Nanobody mutations at the surface of a Bacteroidota plasmid stabilization protein

A helix-borne phenylalanine stands out at this site on a plasmid stabilization system protein from Bacteroidota. Aspartates share its helix, with strands and loops alongside. The binder is a nanobody, and both chains are numbered sequentially, without antibody conventions. All structures and effects on binding are computed, not measured.

Target: MKSFTVAFSPFALDDIEQAVDYYNQLQPGMGKRFSQQVYLSFTAIKRNPFFATVRYDNIRCAQVKKFPYLVHYHIDESQGIVTIIAVYSTHRSPFR

Starting nanobody: EVQLVESGGGLVQAGGSLRLSCVASGIIRLSHYMAWYRQPPGNERDWVATIHFDRTKYADSVKGRFTVSRDNAKNTLYLQMNSLEPEDTATYYCWDLKHSIWGQGTLVTVSS

In silico complex, binder last:
């Protein structure tokens, strides 16, 4: 069974950096806690990308635990690739 | 069923402009996540630009010269290319994330 490779859209890393900066302004060290939860979300997605349902445009959303953010991702099953599209707060996402 | 068709390519002198179009035909609507790629002769396909809802990003080599836009009423994605250089010579492809499909490509040739 083929494992999935994780790829990143040109938006995804900027999304993470902006959120990390935001949380560090609230409290030193909070950005690191946020990024650790984001990384855990990527690991969970890689392990079983089908656990979340499709939300829009064949894009699925996984919650970043302890934070009001969603990881938006797309599965290309034929190529075995999961692409991280965006990391949005729930207030920026087109879905709440 | 599902078809993307690029158009607007051609031969143009360096410094000139072209506008490429990508139209979805059949029963599909263009997704919120679309991209332009290009393949120079004898080379690999390179990323050019991506649009996701209202957000856009560009490869460094085209930043400031190319603009991606979308007209939802016409179900059309555009790539406005200004200040064209010979290095922009390539076959240009649009890509629709939702449907995981490429267009057929349109050739742009920029002469010195």
């Amino acid at each position: 069974m083929k494992s999935f490779t994780v790829a990143f859209s040109p938006f995804a890393l900027d999304d993470i950096e902006q959120a990390v900066d935001y949380y560090n302004q609230l409290q030193p060290g909070m950005g690191k806690r946020f990024s650790q939860q984001v990384y855990l979300s990527f690991t969970a997605i890689k392990r079983n990308p089908f656990f979340a349902t499709v939300r829009y445009d064949n894009i699925r959303c996984a919650q970043v635990k302890k934070f009001p953010y969603l990881v938006h991702y797309h599965i290309d099953e034929s190529q075995g690739i999961v692409t991280i599209i965006a990391v949005y707060s729930t207030h920026r996402s087109p879905f709440r | 069923e599902v078809q993307l068709v690029e158009s607007g390519g051609g031969l143009v002198q360096a410094g000139g402009s072209l506008r490429l179009s990508c139209v979805a035909s059949g029963i599909i609507r263009l997704s919120h996540y679309m991209a332009w790629y290009r393949q120079p002769p004898g080379n690999e396909r390179d990323w050019v630009a991506t649009i996701h809802f209202d957000r856009t990003k560009y490869a460094d080599s085209v930043k400031g010269r190319f603009t991606v836009s979308r007209d939802n009423a016409k179900n059309t994605l555009y790539l406005q290319m200004n200040s064209l250089e010979p290095e922009d010579t390539a076959t240009y492809y649009c890509w629709d994330l939702k449907h995981s499909i490429w267009g057929q490509g349109t050739l742009v040739t920029v002469s010195s």

Each candidate adds mutations to the running best, initially the starting nanobody.

1. I51Y, F53Y and L97H against the running best: a large predicted advantage to the running best. Beforehand, binder Ile51 grazes target Phe11, CDR2 Phe53 rests against target Tyr56 and Pro94, and CDR3 Leu97 meets target Ile59, His74 and Ile85. The variant cannot be placed reliably, and no single mutation can be blamed.

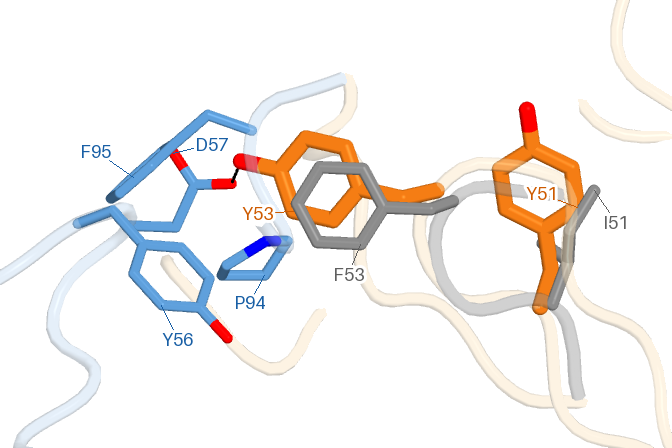
F53Y and I51Y near target Tyr56, Asp57, Pro94 and Phe95, with old side chains gray, new ones orange and target residues blue. These views use one predicted model apiece and draw its polar contacts as dashes; the text goes by what most predictions agree on, which may be fewer bonds.

2. For L97H alone, predicted binding worsens. Binder Leu97 lies against target Ile59, His74 and Ile85, and its backbone hydrogen-bonds to His74. Histidine yields no dependable complex, perhaps because a rigid ring fits this space poorly.

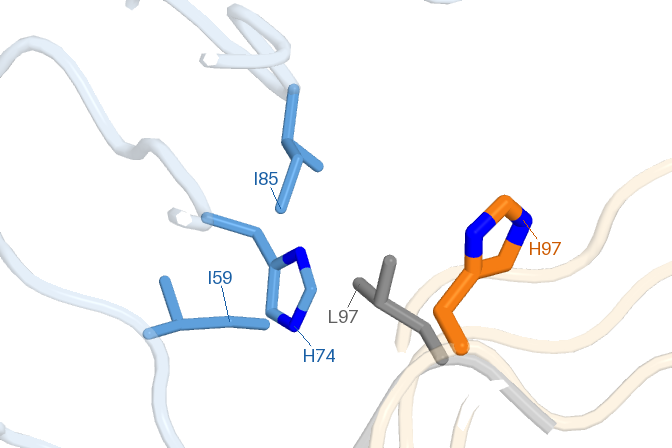
L97H with target Ile59, His74 and Ile85.

3. With Y33F applied, binding is expected to be reduced. Tyr33 of CDR1 covers target Ser9, Phe11 and Ile85, whereas the phenylalanine variant has no trustworthy placement. Only a hydroxyl is removed, and it has no identified hydrogen bond to the target, so the contacts leave the loss unexplained.

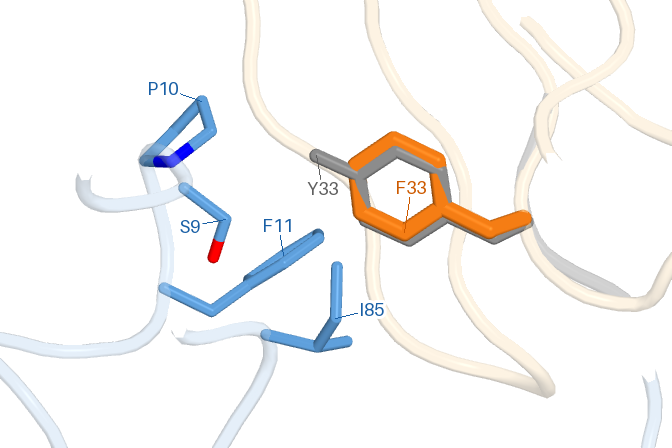
Y33F with target Ser9, Pro10, Phe11 and Ile85.

4. Y33F with F53Y brings a large predicted loss in complex formation. The binding arrangement is again uncertain. The setback exceeds that of Y33F alone, suggesting that a hydroxyl on binder residue 53, beside target Tyr56 and Pro94, adds its own cost.

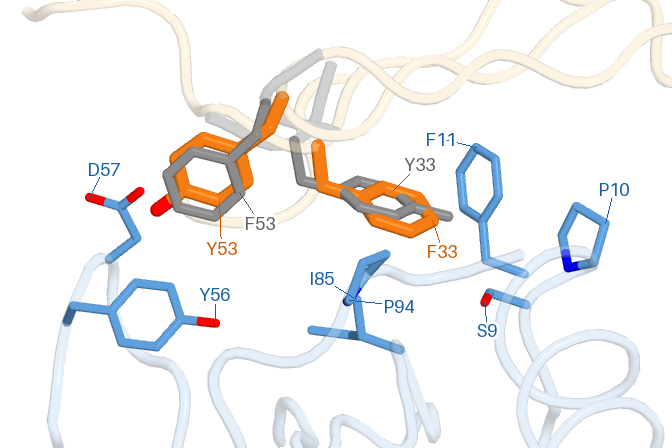
Y33F and F53Y with target Ser9, Phe11, Tyr56, Ile85 and Pro94.

5. Carrying L97I and K98G, the modelled complex appears far more stable and becomes the running best. Binder Ile97 keeps the backbone bond to target His74, still meets Ile85, and exchanges Ile59 for Thr83. Binder Gly98 gives up lysine's contact with target Asp57 but retains the backbone bond to Asn58. Glycine may let CDR3 settle more easily, although this pair does not separate the two effects.

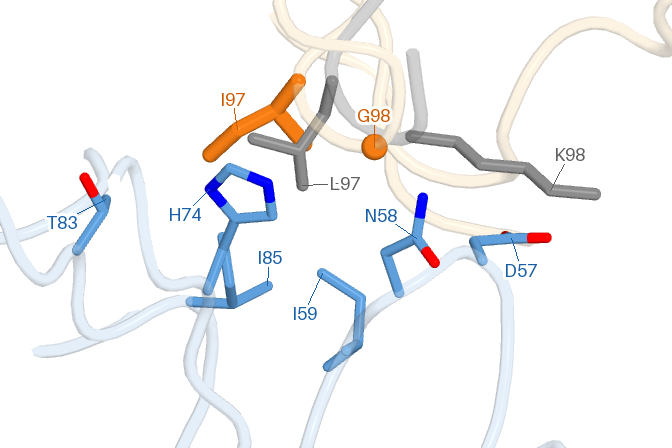
L97I and K98G with target Asp57, Asn58, Ile59, His74, Thr83 and Ile85.

6. F53Y, T56S and I97V against the running best: predicted binding strongly favors the running best. Binder Val97 no longer reaches target Thr83 or Ile85, while Tyr53 adds target Phe95 and Ser56, like threonine, only brushes target Phe11. Binder His52 switches its hydrogen bond from target Tyr56 to Tyr88. Lost strand packing and the added hydroxyl are both plausible causes.

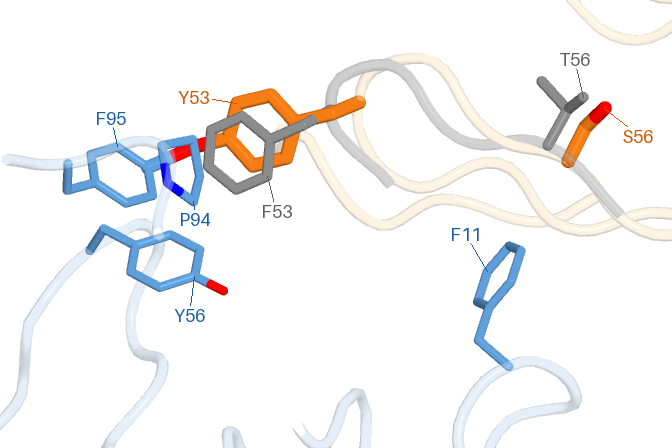
F53Y and T56S with target Phe11, Tyr56, Pro94 and Phe95.

7. With H52F, I97Q and H99N, predicted binding improves, and all three are carried forward. Phe52 in CDR2 loses histidine's hydrogen bond to target Tyr56 but stays against Phe11, Ile85 and Tyr88, a largely nonpolar patch that should suit it. Binder Gln97 trades packing on target Thr83 and Ile85 for a side-chain hydrogen bond to His74, which the Gly98 backbone now also engages. Binder Asn99 just reaches target Asn58. Credit cannot be divided among the mutations.

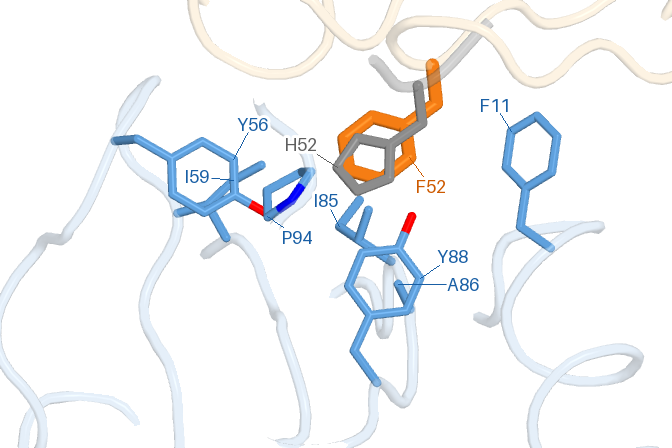
H52F with target Phe11, Tyr56, Ile59, Ile85 and Tyr88.

8. With S31G and I51W applied, binding is expected to fall sharply. Gly31 in CDR1 loses most of serine's contact with target Asp57, and binder Trp51 lacks even isoleucine's light touch on target Phe11. Thinner packing or a CDR2 disturbed by tryptophan's bulk could be responsible.

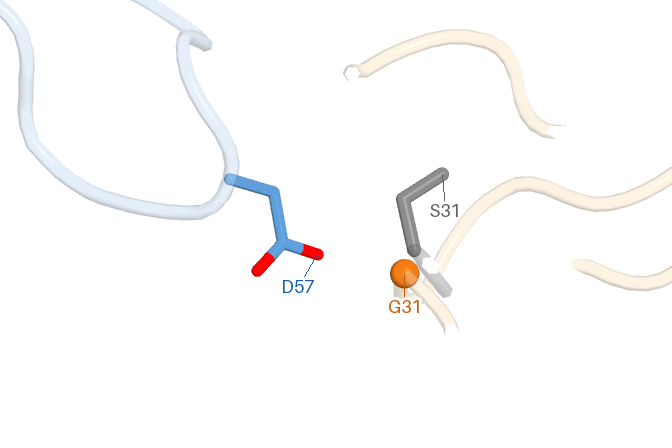
S31G with target Asp57.

9. S31Y gives a predicted gain in complex formation and joins the running best. The binder's new ring spans target Asp57 and Asn58, where serine meets only Asp57. Binder Phe52 also gains target Ile59, and Gln97 recovers contact with target Ile85. Wider coverage of this loop probably seats the neighboring binder loops more closely.

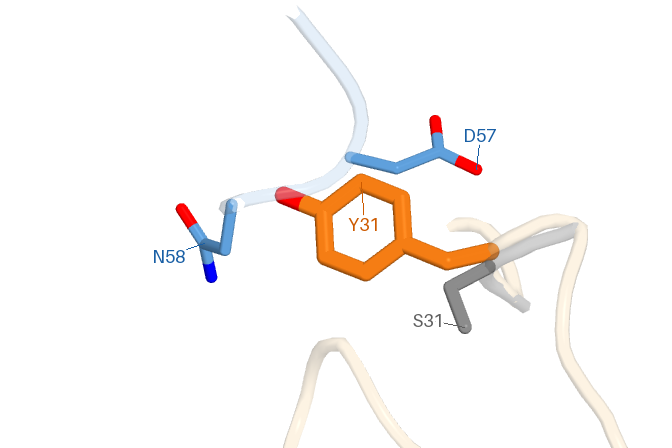
S31Y with target Asp57 and Asn58.

10. Carrying G98K, the modelled complex appears far less stable than the running best. Binder Gly98 bonds through its backbone to target Asn58 and His74, and restoring lysine leaves no credible arrangement. This close approach probably needs glycine's small size or flexibility, which supports a role for K98G in candidate 5.

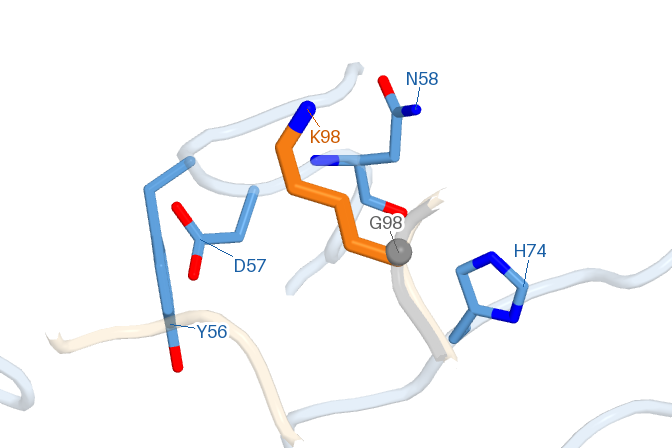
G98K, laid onto the earlier design's pose, with target Tyr56, Asp57, Asn58 and His74.

11. Y33R and R55Y against the running best: the variant is predicted to trail far behind. Its position on the target is unresolved. One mutation puts a charge where binder Tyr33 covers target Phe11 and Ile85, and the other removes the salt bridge from CDR2 Arg55 to target Asp15. Either could be costly.

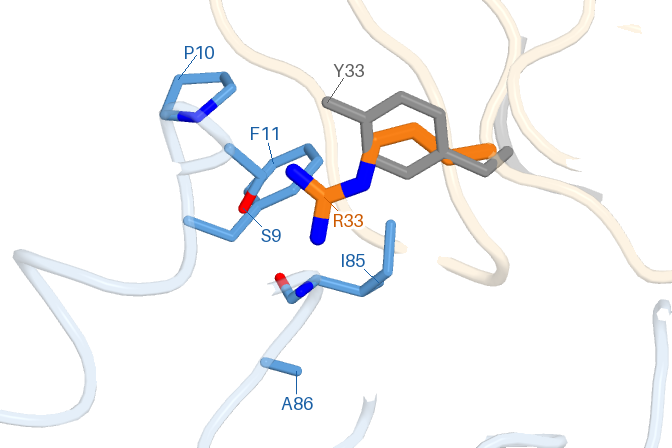
Y33R, laid onto the earlier design's pose, with target Ser9, Phe11 and Ile85.

12. For D54N, predicted binding worsens greatly. Neither side chain at this CDR2 position holds a steady target contact. Yet framework Trp47 loses target Pro10, and binder Phe52 loses target Tyr56 and Ile59. The effect seems indirect, perhaps through loop shape or the missing negative charge.

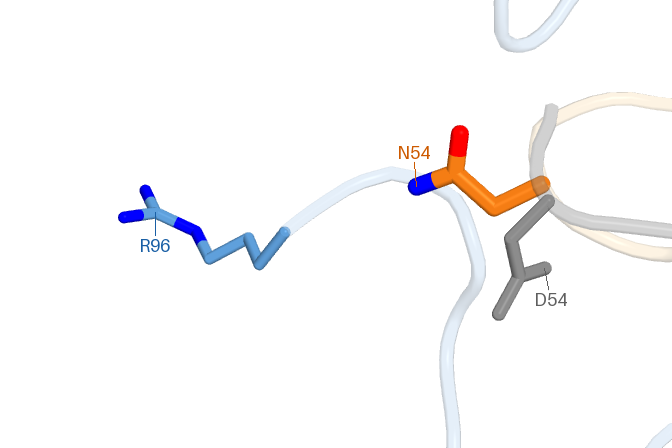
D54N with target Arg96.

13. With I51W, R55K and G98T applied, binding is expected to be much reduced. No reliable complex emerges. Lysine keeps the charge of binder Arg55 but may not reach both target Asp15 and Tyr88, while threonine could crowd the CDR3 backbone near target Asn58 and His74. Their effects cannot be separated from that of Trp51.

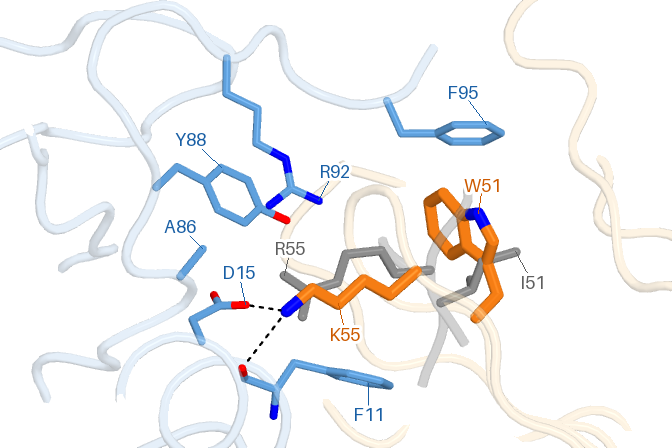
R55K and I51W with target Phe11, Asp15, Tyr88 and Arg92.

14. T50V with D54E makes essentially no predicted difference to complex formation, and the running best stands. Binder Val50, similar in shape to threonine, keeps target Phe11 and adds Pro10. Binder Glu54 skims target Phe95 and Arg96. Its apparent tolerance, unlike asparagine's, is consistent with a preference for negative charge here.

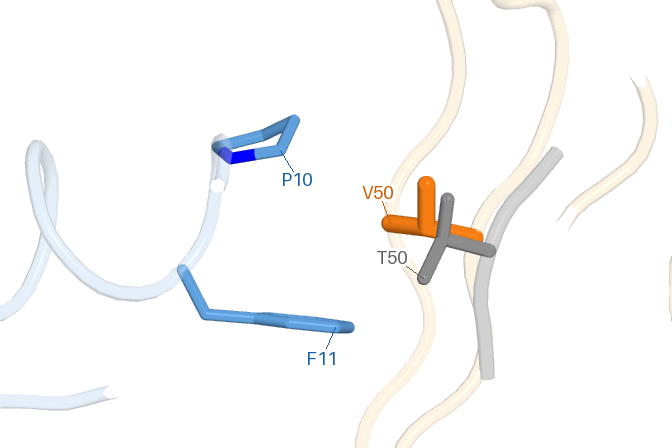
T50V with target Pro10 and Phe11.

15. Carrying Y31F and Y33Q, the modelled complex appears much less stable. Binder Phe31 preserves tyrosine's contacts with target Asp57 and Asn58, but Gln33 keeps only target Ile85, leaving Ser9 and Phe11. Position 33 is therefore the likelier cause, and a new salt bridge from binder Arg29 to target Asp57 does not compensate.

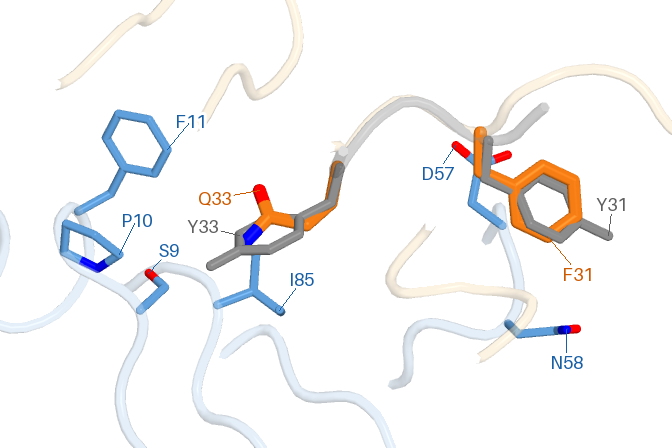
Y33Q and Y31F with target Ser9, Phe11, Asp57, Asn58 and Ile85.

16. Y31N and Y33S against the running best: the running best holds a wide predicted lead. Binder Asn31 hydrogen-bonds to the backbone of target Asp57 but loses Asn58, and Ser33 scarcely reaches target Ile85. Binder Arg55 also loses its bond to target Tyr88. Small polar side chains seem unable to replace the coverage of the two rings.

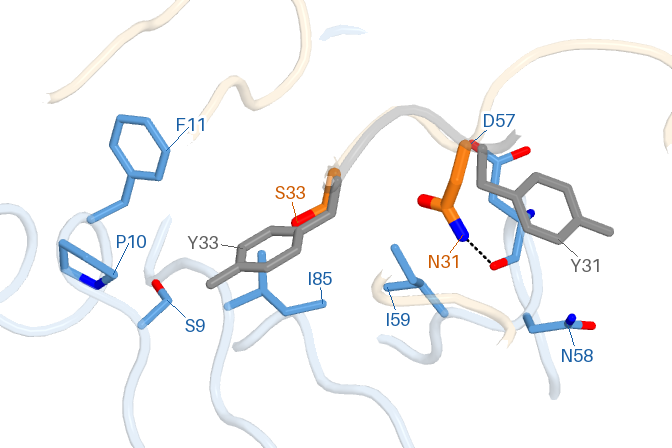
Y31N and Y33S with target Ser9, Phe11, Asp57, Asn58 and Ile85.

17. For R55G, predicted binding deteriorates sharply. Binder Arg55 lies against target Phe11, pairs with Asp15 and hydrogen-bonds to Tyr88. Glycine offers none of this, and the complex cannot be modelled with confidence. These interactions apparently outweigh any repulsion from nearby target Arg92.

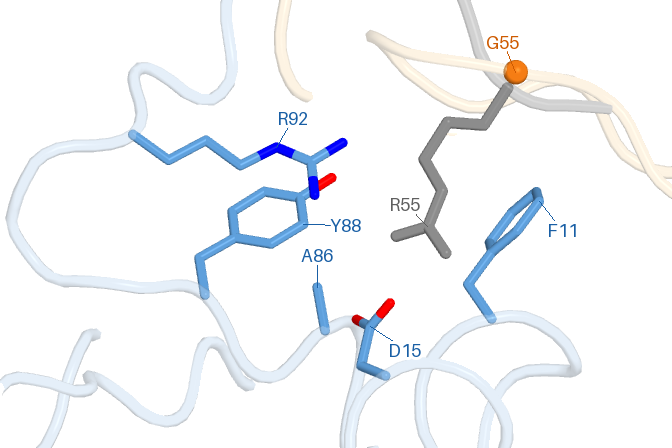
R55G, laid onto the earlier design's pose, with target Phe11, Asp15, Tyr88 and Arg92.

18. With H32T and K57R applied, binding is expected to be roughly maintained, and neither is adopted. Binder Arg57 reproduces lysine's salt bridge to target Asp14 and its packing on Pro10 and Phe11. Binder Thr32 loses histidine's side-chain contacts with target Asp57 but keeps the backbone bond and gains target Tyr56. Binder Arg29 pairs with target Asp57, possibly offsetting the loss.

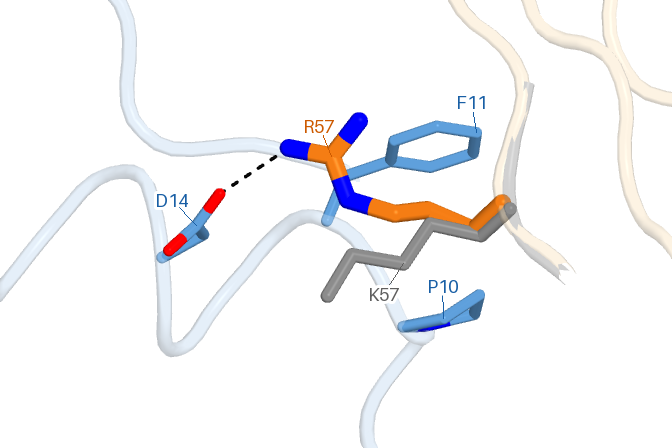
K57R with target Pro10, Phe11 and Asp14.

19. Q97A with G98Q produces a large predicted loss in complex formation, with no dependable placement. Alanine cannot supply binder Gln97's side-chain bond to target His74 or, probably, its reach to Ile85. Glutamine adds bulk where binder Gly98 approaches the target, so both mutations may contribute.

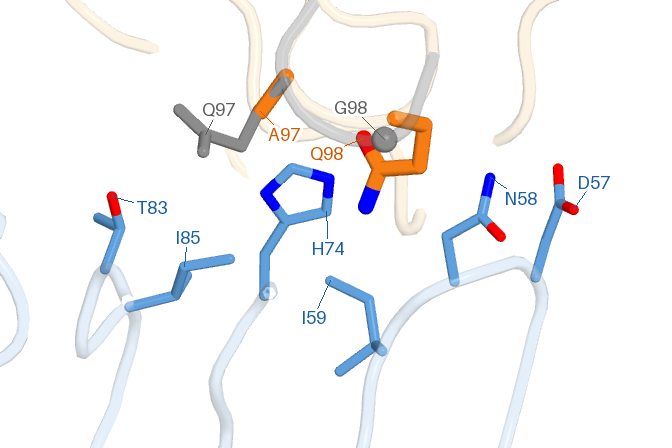
G98Q and Q97A with target Asp57, Asn58, His74 and Ile85.

The overall best is candidate 9, which differs from the start by S31Y, H52F, L97Q, K98G and H99N. Its interface is modelled confidently, and it is predicted to bind far better than the starting nanobody.

Final nanobody: EVQLVESGGGLVQAGGSLRLSCVASGIIRLYHYMAWYRQPPGNERDWVATIFFDRTKYADSVKGRFTVSRDNAKNTLYLQMNSLEPEDTATYYCWDQGNSIWGQGTLVTVSS

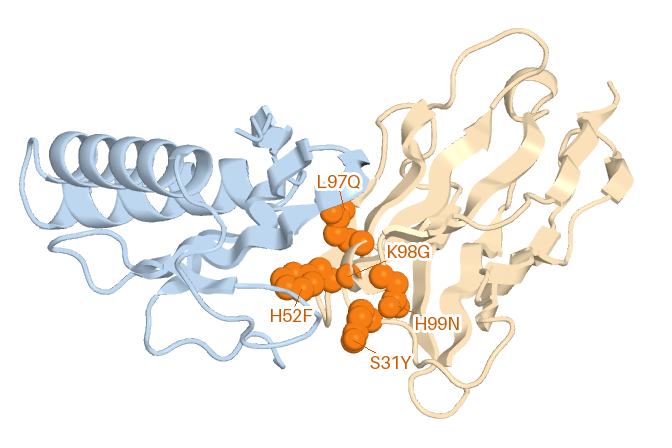
The final complex, with the target pale blue, the binder pale orange and side chains that differ from the start as orange spheres.

The predictions favor aromatic coverage of target Phe11 and Ile85, supplied by binder Tyr33 and Phe52, and a ring at binder position 31 across target Asp57 and Asn58. The target's helical aspartates suit positive partners: binder Arg55 for Asp15, and lysine or arginine at binder position 57 for Asp14. In CDR3, the favored pairing is glutamine at 97 and glycine at 98, bonding to target His74 and Asn58. Binder position 54 appears to prefer an acid despite making little contact.

The predictions disfavor replacing binder Tyr33, even with phenylalanine, removing Arg55, placing histidine at 97, or giving residue 98 a side chain. Bulky aromatics at binder position 51 and tyrosine at 53 also look best avoided, although they appear only in combination with other mutations.